The target is 6-pyruvoyl tetrahydrobiopterin synthase from Ditrysia.

Target sequence: MSSLPIVSIIRRETFSSAHRLHSPFLSDEENKKVYGKCNNPNGHGHNYVVLVTVKGPVDPQTGMVMNITDLKKYIKTAILEPLDHKNLDNDVPYFKTMASTTENVAIYVWDQLQRIMEKPQLLHEVKILETEKNHVVYRGGNTYSRKKPDSSCHRSHVSHEVSSDSD

Starting antibody Fv, numbered sequentially along each chain: VH: QITLKESGPTLVKPTQTLTLTCTFSGFSLTEGLIAVSWIRQPPGKALEWLASILGLDIKSNNPSLKSRLTVTKDTSKNQVVLTMTNMDPVDTATYYCARADLYQAPLYAFDVWGQGTLVTVSS VL: DIQMTQSPSSLSTSVGDRVTITCRASQGINYFLAWYQQKPGKAPKLLIYAASNLHSGVASRFSGSGSGTDFTFTISSLQPEDVATYFCQQDLGLHLTFGQGTKLEIK

Structure prediction before any mutation:
Amino acid sequence: MSSLPIVSIIRRETFSSAHRLHSPFLSDEENKKVYGKCNNPNGHGHNYVVLVTVKGPVDPQTGMVMNITDLKKYIKTAILEPLDHKNLDNDVPYFKTMASTTENVAIYVWDQLQRIMEKPQLLHEVKILETEKNHVVYRGGNTYSRKKPDSSCHRSHVSHEVSSDSD
Amino acid sequence: QITLKESGPTLVKPTQTLTLTCTFSGFSLTEGLIAVSWIRQPPGKALEWLASILGLDIKSNNPSLKSRLTVTKDTSKNQVVLTMTNMDPVDTATYYCARADLYQAPLYAFDVWGQGTLVTVSS
Amino acid sequence: DIQMTQSPSSLSTSVGDRVTITCRASQGINYFLAWYQQKPGKAPKLLIYAASNLHSGVASRFSGSGSGTDFTFTISSLQPEDVATYFCQQDLGLHLTFGQGTKLEIK
Repeated sequence: MSSLPIVSIIRRETFSSAHRLHSPFLSDEENKKVYGKCNNPNGHGHNYVVLVTVKGPVDPQTGMVMNITDLKKYIKTAILEPLDHKNLDNDVPYFKTMASTTENVAIYVWDQLQRIMEKPQLLHEVKILETEKNHVVYRGGNTYSRKKPDSSCHRSHVSHEVSSDSD
Repeated sequence: QITLKESGPTLVKPTQTLTLTCTFSGFSLTEGLIAVSWIRQPPGKALEWLASILGLDIKSNNPSLKSRLTVTKDTSKNQVVLTMTNMDPVDTATYYCARADLYQAPLYAFDVWGQGTLVTVSS
Repeated sequence: DIQMTQSPSSLSTSVGDRVTITCRASQGINYFLAWYQQKPGKAPKLLIYAASNLHSGVASRFSGSGSGTDFTFTISSLQPEDVATYFCQQDLGLHLTFGQGTKLEIK
């Protein structure tokens, strides 16, 4: 196997969506306690920033990991078309049964890109900035195996706002 | 109601170019989340995906046939066209076009198929 | 390309029996898998999408399960009209592949 340099390319896009943080698995009282102001029935909006990272070998003939024009089309098709100027809970079927947390938006975006990319193995990372301070990163594939929960699980799943720079 | 129909020649000689047209109704390919794909099935054999086109010009061809395939669309006529060069008797198959609605679940599951057209390649 | 291997290649069983067909992917495909029924001379018909979701209008005796690389399709009680060939299809990315098919017959 020849040794080719591995390079990441990143494309940044923005989209605007409205939503309400509401879990179908929680009572109304629990929803209000967990999500606070974000549980307002009339919803609220964010100007999201999405950063899509693809990573792979540089093709010796083209000098590219992936054509940026193709990455732009993937992002437009998988992210902007379904989410921009939409209500996540009412317009996106995935969020009818899932709370539209930034974590779940990142998982949704990952799965949409995986379905339409010619080489889905090149997808390395999806980063969502819900605000300039609140970031979420998803790299696919990782799962957490959890023991039967106890009464302190509320404390152990405290990170409702996930911003990960651990790379 | 959503329909697709394949049209084109049913007999082609070896080395000739096959052109098949998928004419559809009940949806538009101006939307980025609708895909139309070509799939073929040799008699008695498995289905083989050939090519796809999404509404925002995302195209993909089966790598084993890549240089032989061109897929295009004409949104004003509600048509998707497959061109396949250098036909050979092993390319004898029923050719289908099928739709996937990526905006609505299910994604990339082909929920509507044409009836298919048998294309025979022989001298 | 992701290869899809179905087992068995053919199956002959009796009305009312439980039928199980498996599909294995050569690499992980998460839940990006569909199942189709194809009767002789007809186009395929979608039964199951996203590994386990029943398509609208499909009888409840059909089901699917699995994720990753190993998937199972089940008919809980075989009916005479279920005689057909069944295919799995992976839909991870734009390079779609189908299983070889399983021909189902009634004894």

All structures and binding outcomes here are computational estimates, and none has been measured.

Q: What happens on changing light tyrosine 31 to methionine?

A: In the starting design, the first parent sequence, this tyrosine hydrogen-bonds to target Asp111. Predicted binding is far weaker with the mutation. No reliable pose emerges, but methionine lacks the hydroxyl, which suggests that the bond matters.

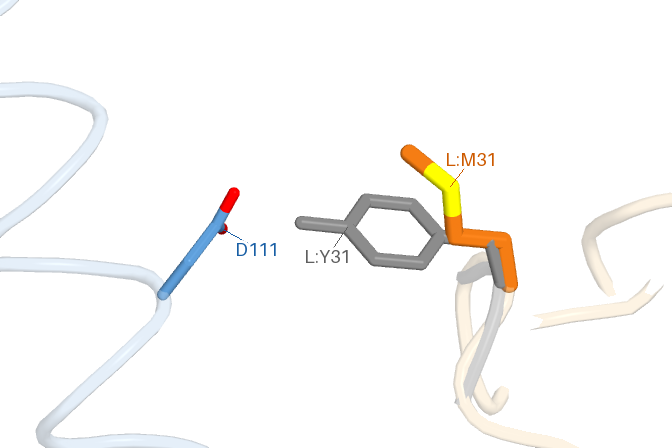
Light tyrosine 31 to methionine is overlaid on the parent pose near target Asp111, with the old side chain gray, the new one orange and the target blue. Here and below, any dashes link polar atoms that lie close in one sampled model; a bond that most other predictions lack is treated as absent in the text.

Q: What about heavy alanine 105 to glutamate?

A: The alanine has no consistent target contact, and predicted binding is essentially unchanged. Glutamate finds no partner either, which may explain the tolerance, although light Tyr31 now rests against target Asp111 and Arg146. The parent sequence stays.

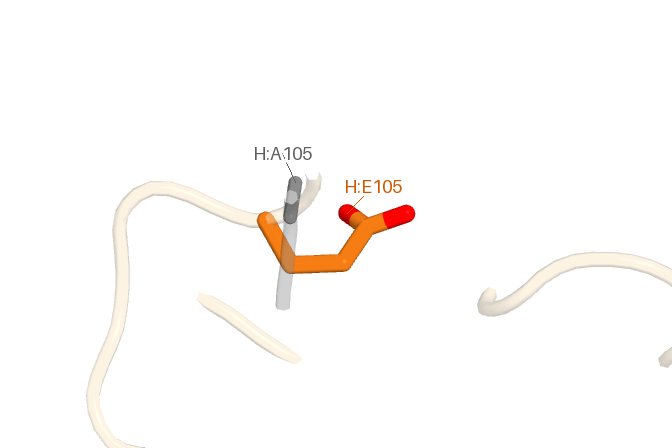
Heavy alanine 105 to glutamate is shown, with no target residue close enough to draw.

Q: How does light aspartate 91 to glycine fare?

A: The aspartate only grazes target Arg115. The mutation is predicted to strengthen binding, and this candidate becomes the parent sequence. Glycine also grazes the arginine, but hydrogen bonds appear from heavy Ser60 to target Glu118 and from the heavy Leu107 backbone to target Arg115. Removing the side chain may let neighboring loops settle.

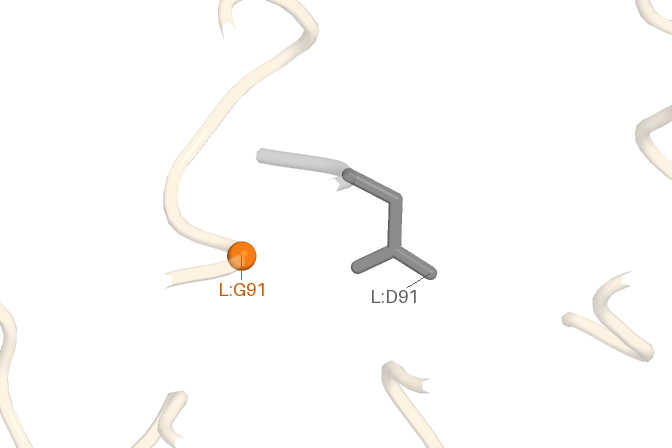
Light aspartate 91 to glycine appears without target residues, none being within drawing range.

Q: What does heavy glycine 55 to alanine do?

A: This glycine makes no lasting contact with the target. The candidate is expected to be a weaker binder and is set aside. Alanine makes none either. The heavy Gly32 backbone gains a hydrogen bond to target Glu81, but the heavy Ser60 and Leu107 bonds vanish, and light Leu92 leaves target Pro120. CDR-H2 may need glycine's backbone freedom.

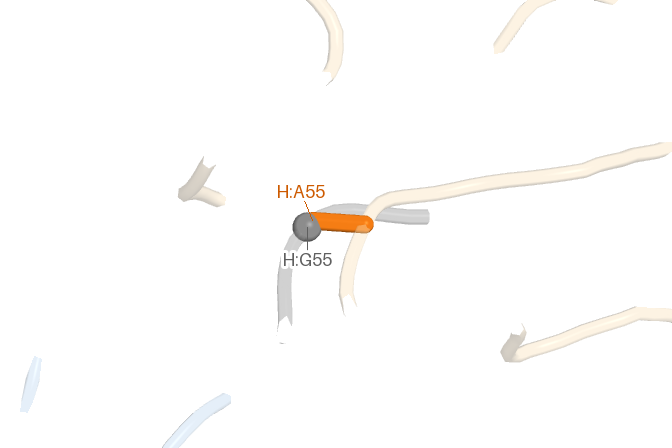
Heavy glycine 55 to alanine is shown, with the target too distant to draw.

Q: And heavy leucine 102 to phenylalanine?

A: The leucine's backbone hydrogen-bonds to target Gln112. The result is a predicted loss, so leucine stays. Phenylalanine keeps that bond and leans on target Ile116, but light Leu94 loses its backbone bond to target Met117. The larger ring may gain its contact at the light chain's expense.

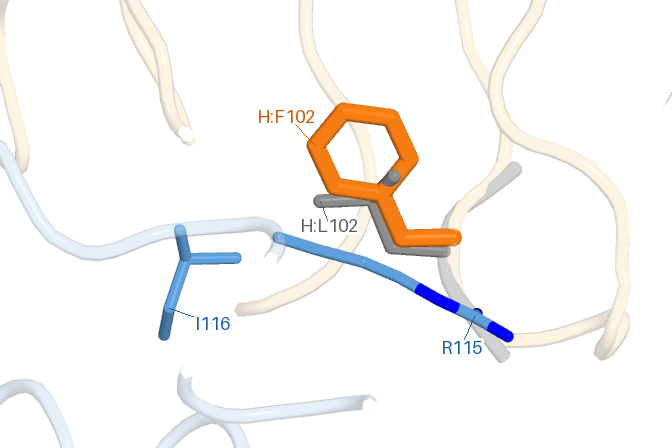
Heavy leucine 102 to phenylalanine is shown beside target Arg115 and Ile116.

Q: What comes of combining heavy proline 106 to isoleucine, heavy tyrosine 108 to isoleucine and light histidine 95 to serine?

A: The proline brushes target Arg115, the tyrosine lies against it, and the histidine packs against and hydrogen-bonds to target Glu118. Together the mutations are predicted to diminish binding and are dropped. Heavy Ile106 meets target Tyr94 and bonds through its backbone to target Arg115, but heavy Ile108 hardly reaches that arginine and light Ser95 has no stable partner. Heavy Ser60 and Leu102 also lose their hydrogen bonds. The losses probably outweigh the gains, though no single mutation can be blamed.

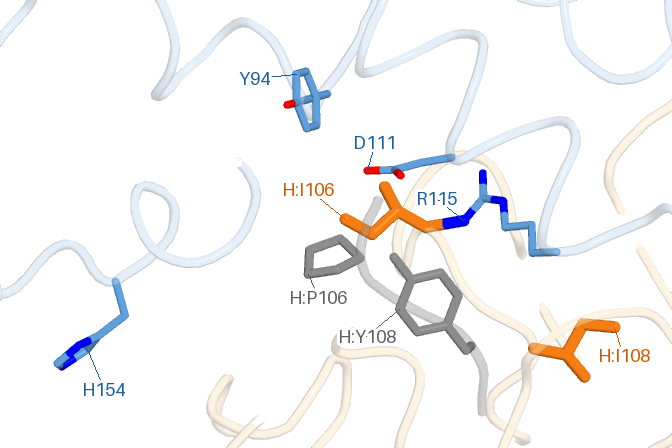
Heavy proline 106 and tyrosine 108, each changed to isoleucine, appear with target Tyr94, Asp111, Arg115 and His154.

Q: What is the effect of heavy alanine 105 to serine?

A: In the current parent sequence, this alanine nestles against target Tyr94 and Tyr108. Predicted binding is weaker, and alanine is retained. Serine loses both contacts, and the heavy Ser60 and Leu107 bonds go too. A hydroxyl may suit this aromatic patch poorly; glutamate is tolerated in the starting design, where the position is not yet engaged.

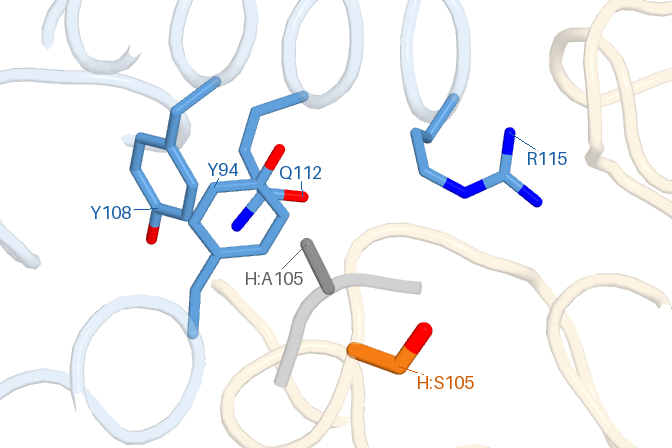
Heavy alanine 105 to serine is shown with target Tyr94, Tyr108, Gln112 and Arg115.

Q: How do heavy aspartate 57 to valine, heavy isoleucine 58 to glutamate and light leucine 94 to methionine fare together?

A: The aspartate skims target Lys73, and the isoleucine sits on target Lys73, Tyr74 and Thr77. The leucine contacts target Ile116 and Met117, with a backbone bond to the latter. The candidate shows a large predicted loss and is discarded. It has no dependable pose. Placing a charge at heavy 58, a packing position, is a plausible cause, but it is not tested alone.

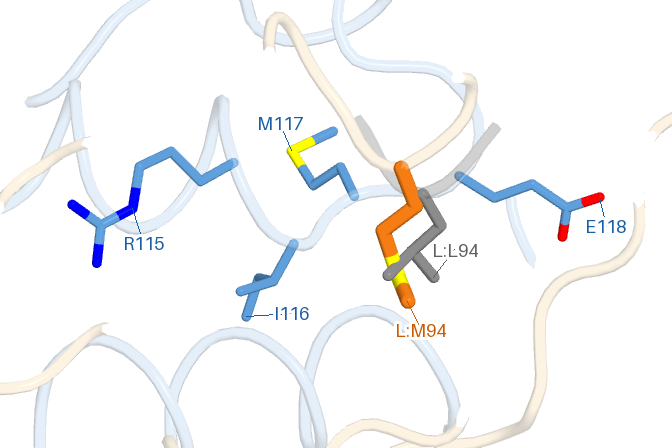
Light leucine 94 to methionine is shown near target Arg115, Ile116, Met117 and Glu118.

Q: What follows from heavy leucine 107 to serine?

A: The leucine bonds to target Arg115 through its backbone. The mutation is predicted to boost binding and joins the parent sequence. Serine only brushes the arginine, and the pose shifts. Heavy Leu33 reaches target Gln112, heavy Ile58 reaches target Ile116, and the heavy Gly32 backbone bonds to target Glu81. Meanwhile the heavy Ser60 bond is lost, and light Phe32 and Leu92 leave target Gln114. The benefit seems to come from reseating the antibody.

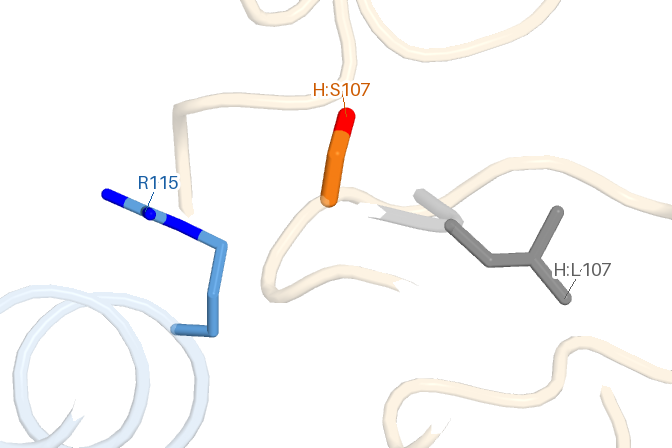
Heavy leucine 107 to serine is shown by target Arg115, with the old binder overlaid on the new pose.

Q: What about heavy isoleucine 58 to proline?

A: The isoleucine now spans target Lys73, Tyr74, Thr77 and Ile116. This candidate is expected to be a much weaker binder and is not kept. No trustworthy pose is found. Proline probably sacrifices packing while constraining the CDR-H2 backbone.

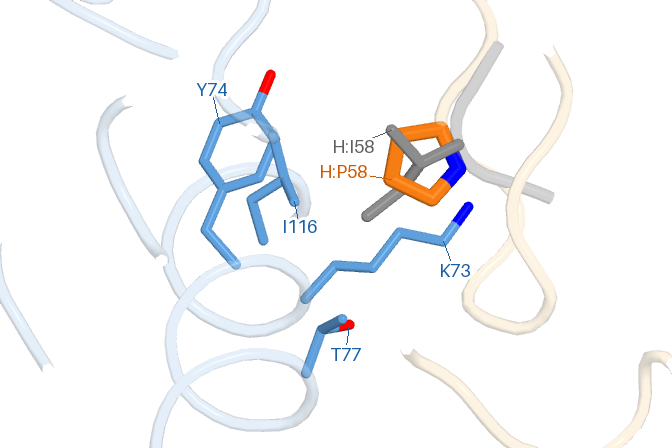
Heavy isoleucine 58 to proline is overlaid on the parent pose beside target Lys73, Tyr74, Thr77 and Ile116.

Q: What happens with heavy glycine 32 to asparagine, heavy isoleucine 58 to histidine and light leucine 94 to asparagine?

A: The glycine's backbone bonds to target Glu81, the isoleucine covers the patch just described, and the leucine now rests on target Glu118 and Pro120. The set is predicted to weaken binding greatly, so the parent sequence stands. The complex cannot be modelled with confidence. Making two hydrophobic contacts polar may be responsible, though the three effects cannot be separated.

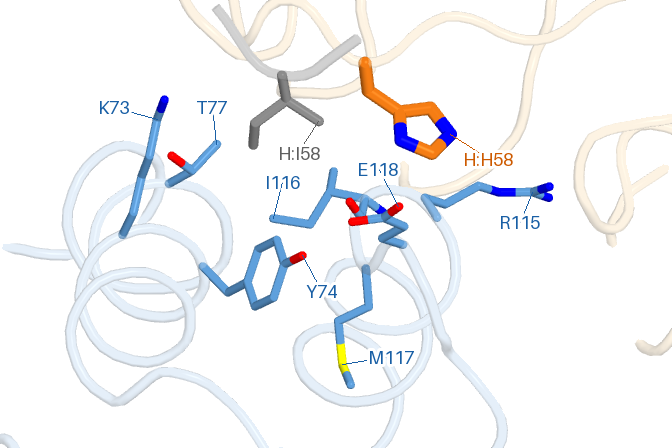
Heavy isoleucine 58 to histidine appears with target residues including Lys73, Tyr74, Thr77 and Ile116.

Q: What happens with heavy glutamate 31 to arginine, heavy glutamine 104 to phenylalanine and heavy proline 106 to isoleucine?

A: The glutamate grazes target Glu81, and the glutamine grazes target Pro93 and Tyr94. The proline lies against target Tyr94, Asp111 and Gln112, with a backbone bond to target Arg115. Predicted binding is stronger, and all three mutations enter the parent sequence.

Heavy Arg31 and Phe104 make only glancing contact, while heavy Ile106 gives up the backbone bond and adds target Tyr108 to proline's packing partners. The pose shifts: heavy Ser60 regains target Glu118, heavy Tyr103 meets target Glu81, and light Leu94 trades target Pro120 for Ile116. The heavy Gly32 bond and the contact of heavy Leu33 with target Gln112 disappear. Fuller hydrophobic packing may help, but heavy Ile106 also occurs in an earlier, unfavorable combination and cannot take sole credit.

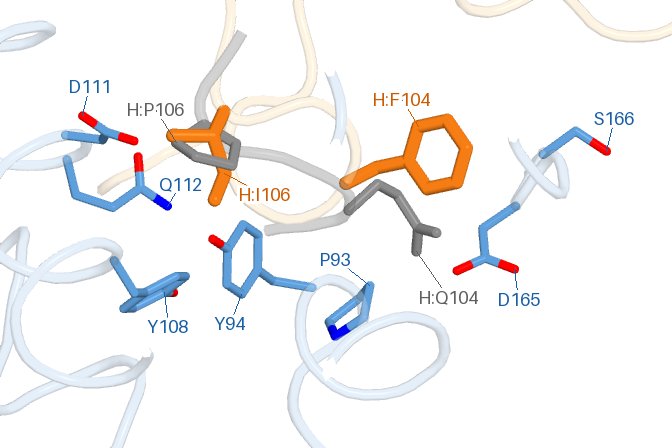
Heavy proline 106 to isoleucine and glutamine 104 to phenylalanine appear with target residues including Pro93, Tyr94, Tyr108, Asp111 and Gln112.

Q: What does heavy lysine 59 to glycine do?

A: The lysine scarcely reaches target Glu118. Predicted binding holds about level, and the mutation is not adopted. Glycine is equally peripheral, though light Leu94 gains a backbone bond to target Arg115. The lysine side chain apparently contributes little.

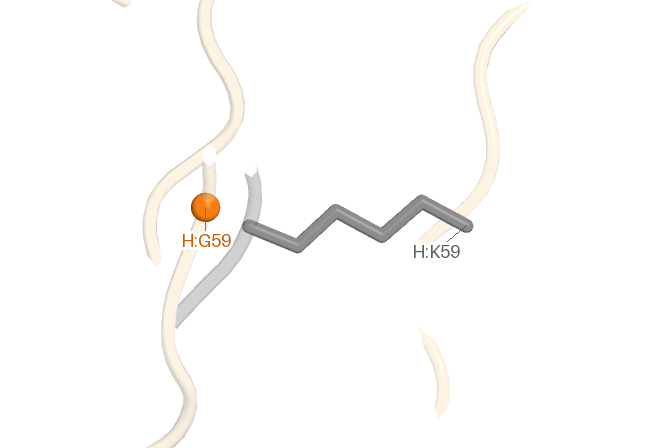
Heavy lysine 59 to glycine is shown, with no target residue near enough to include.

Q: And heavy arginine 31 to lysine?

A: The arginine lightly brushes target Glu81. There is no clear predicted change, so arginine remains. The pose shifts, but lysine makes the same faint contact, suggesting that either positive side chain serves at this edge.

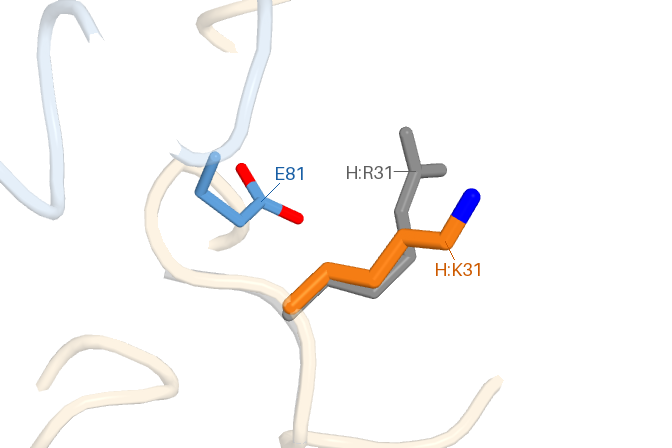
Heavy arginine 31 to lysine is shown beside target Glu81.

Q: How does a candidate with heavy arginine 31 to leucine, heavy tyrosine 108 to leucine and light phenylalanine 32 to tyrosine compare?

A: The arginine skims target Glu81, the tyrosine presses on target Arg115 and bonds to its backbone, and the phenylalanine contacts target Asp111 and Arg115. The combination is predicted to diminish binding and is left behind. Both leucines make only marginal contact. Light Tyr32 hydrogen-bonds to target Asp111 and lies against target Gln114 and Arg115, and the heavy Leu102 and Ala105 backbones bond to that arginine. However, heavy Ile58 loses target Ile116, and heavy Ile106 loses target Tyr108 and Gln112. The added hydrogen bonds may not repay the lost packing.

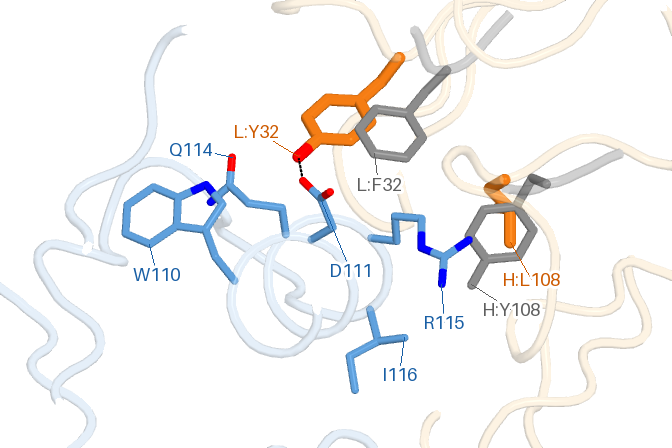
Light phenylalanine 32 to tyrosine and heavy tyrosine 108 to leucine appear with target Trp110, Asp111, Gln114, Arg115 and Ile116.

Q: What is the effect of light serine 52 to lysine?

A: This CDR-L2 serine has no regular target partner. The candidate is expected to bind about as well as the parent sequence, which stays. Lysine just reaches target Arg155, probably too far from the main interface to matter.

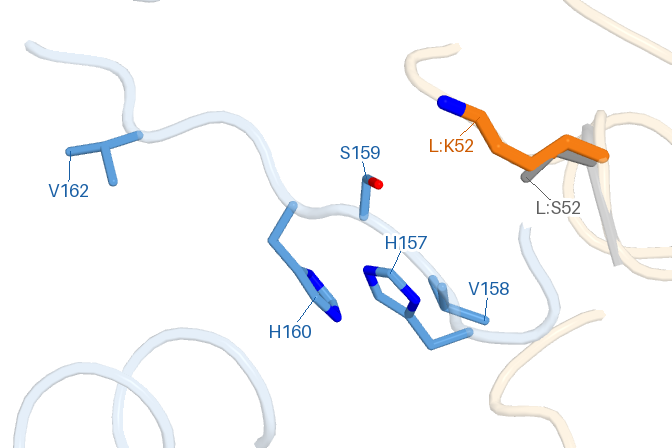
Light serine 52 to lysine is shown with target His157, Val158, Ser159, His160 and Val162.

Q: What comes of heavy glycine 32 to serine?

A: The glycine makes faint contact with target Thr77 and Glu81. The mutation brings a predicted loss and is not kept. Serine packs against both, hydrogen-bonding to target Glu81 and the target Thr77 backbone, and heavy Phe104 settles on target Pro93. Yet heavy Ser60 and heavy Tyr108 lose their bonds to target Glu118 and Arg115, respectively. A closer fit at one edge may loosen the other.

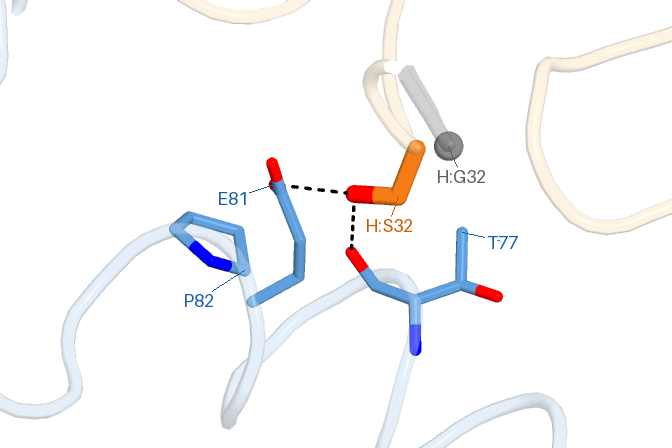
Heavy glycine 32 to serine is shown with target Thr77, Glu81 and Pro82.

Q: Which candidate comes out best overall?

A: It carries light aspartate 91 to glycine and four heavy mutations: glutamate 31 to arginine, glutamine 104 to phenylalanine, proline 106 to isoleucine and leucine 107 to serine. Its predicted binding is far stronger than that of the starting design, and its interface is modelled with confidence.

Its sequence: VH: QITLKESGPTLVKPTQTLTLTCTFSGFSLTRGLIAVSWIRQPPGKALEWLASILGLDIKSNNPSLKSRLTVTKDTSKNQVVLTMTNMDPVDTATYYCARADLYFAISYAFDVWGQGTLVTVSS VL: DIQMTQSPSSLSTSVGDRVTITCRASQGINYFLAWYQQKPGKAPKLLIYAASNLHSGVASRFSGSGSGTDFTFTISSLQPEDVATYFCQQGLGLHLTFGQGTKLEIK

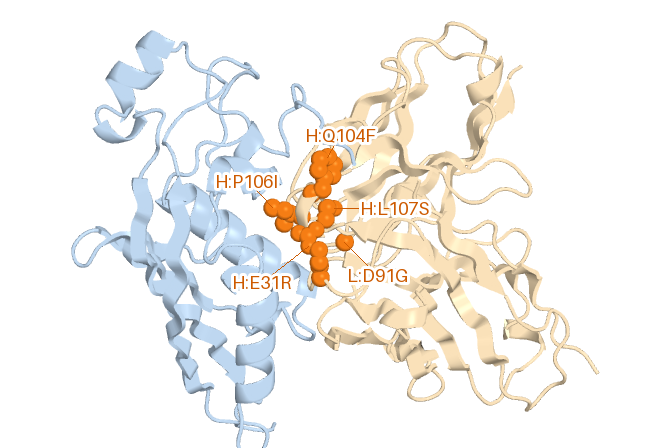
The whole complex shows the target in pale blue and the binder in pale orange, with side chains that differ from the start as orange spheres.

Q: What does this target want from a binder?

A: The predictions favor hydrophobic side chains on the target's helices and adjoining loops. Heavy Ile58 covers target Lys73, Tyr74, Thr77 and Ile116, supported by heavy Leu33, Leu54 and Leu56. Heavy Ile106 sits against target Tyr94 and Tyr108, and light Leu94 against target Ile116 and Met117.

They also favor hydrogen-bond donors facing the target's acids: light Tyr31 for target Asp111, heavy Tyr103 for target Glu81, and heavy Ser60 and light His95 for target Glu118. Target Arg115 is held by the rings of heavy Tyr108 and light Phe32 and by the light CDR-L3 backbone. Small residues are preferred elsewhere, with glycine at light 91, heavy 32 and heavy 55, alanine at heavy 105 and serine at heavy 107.

The predictions argue against removing light Tyr31, enlarging heavy Leu102 to phenylalanine, or replacing heavy Ile58 with proline or, judging from combined mutations, a polar residue. They also discourage gaining a local contact at the cost of existing ones along target Arg115 to Glu118.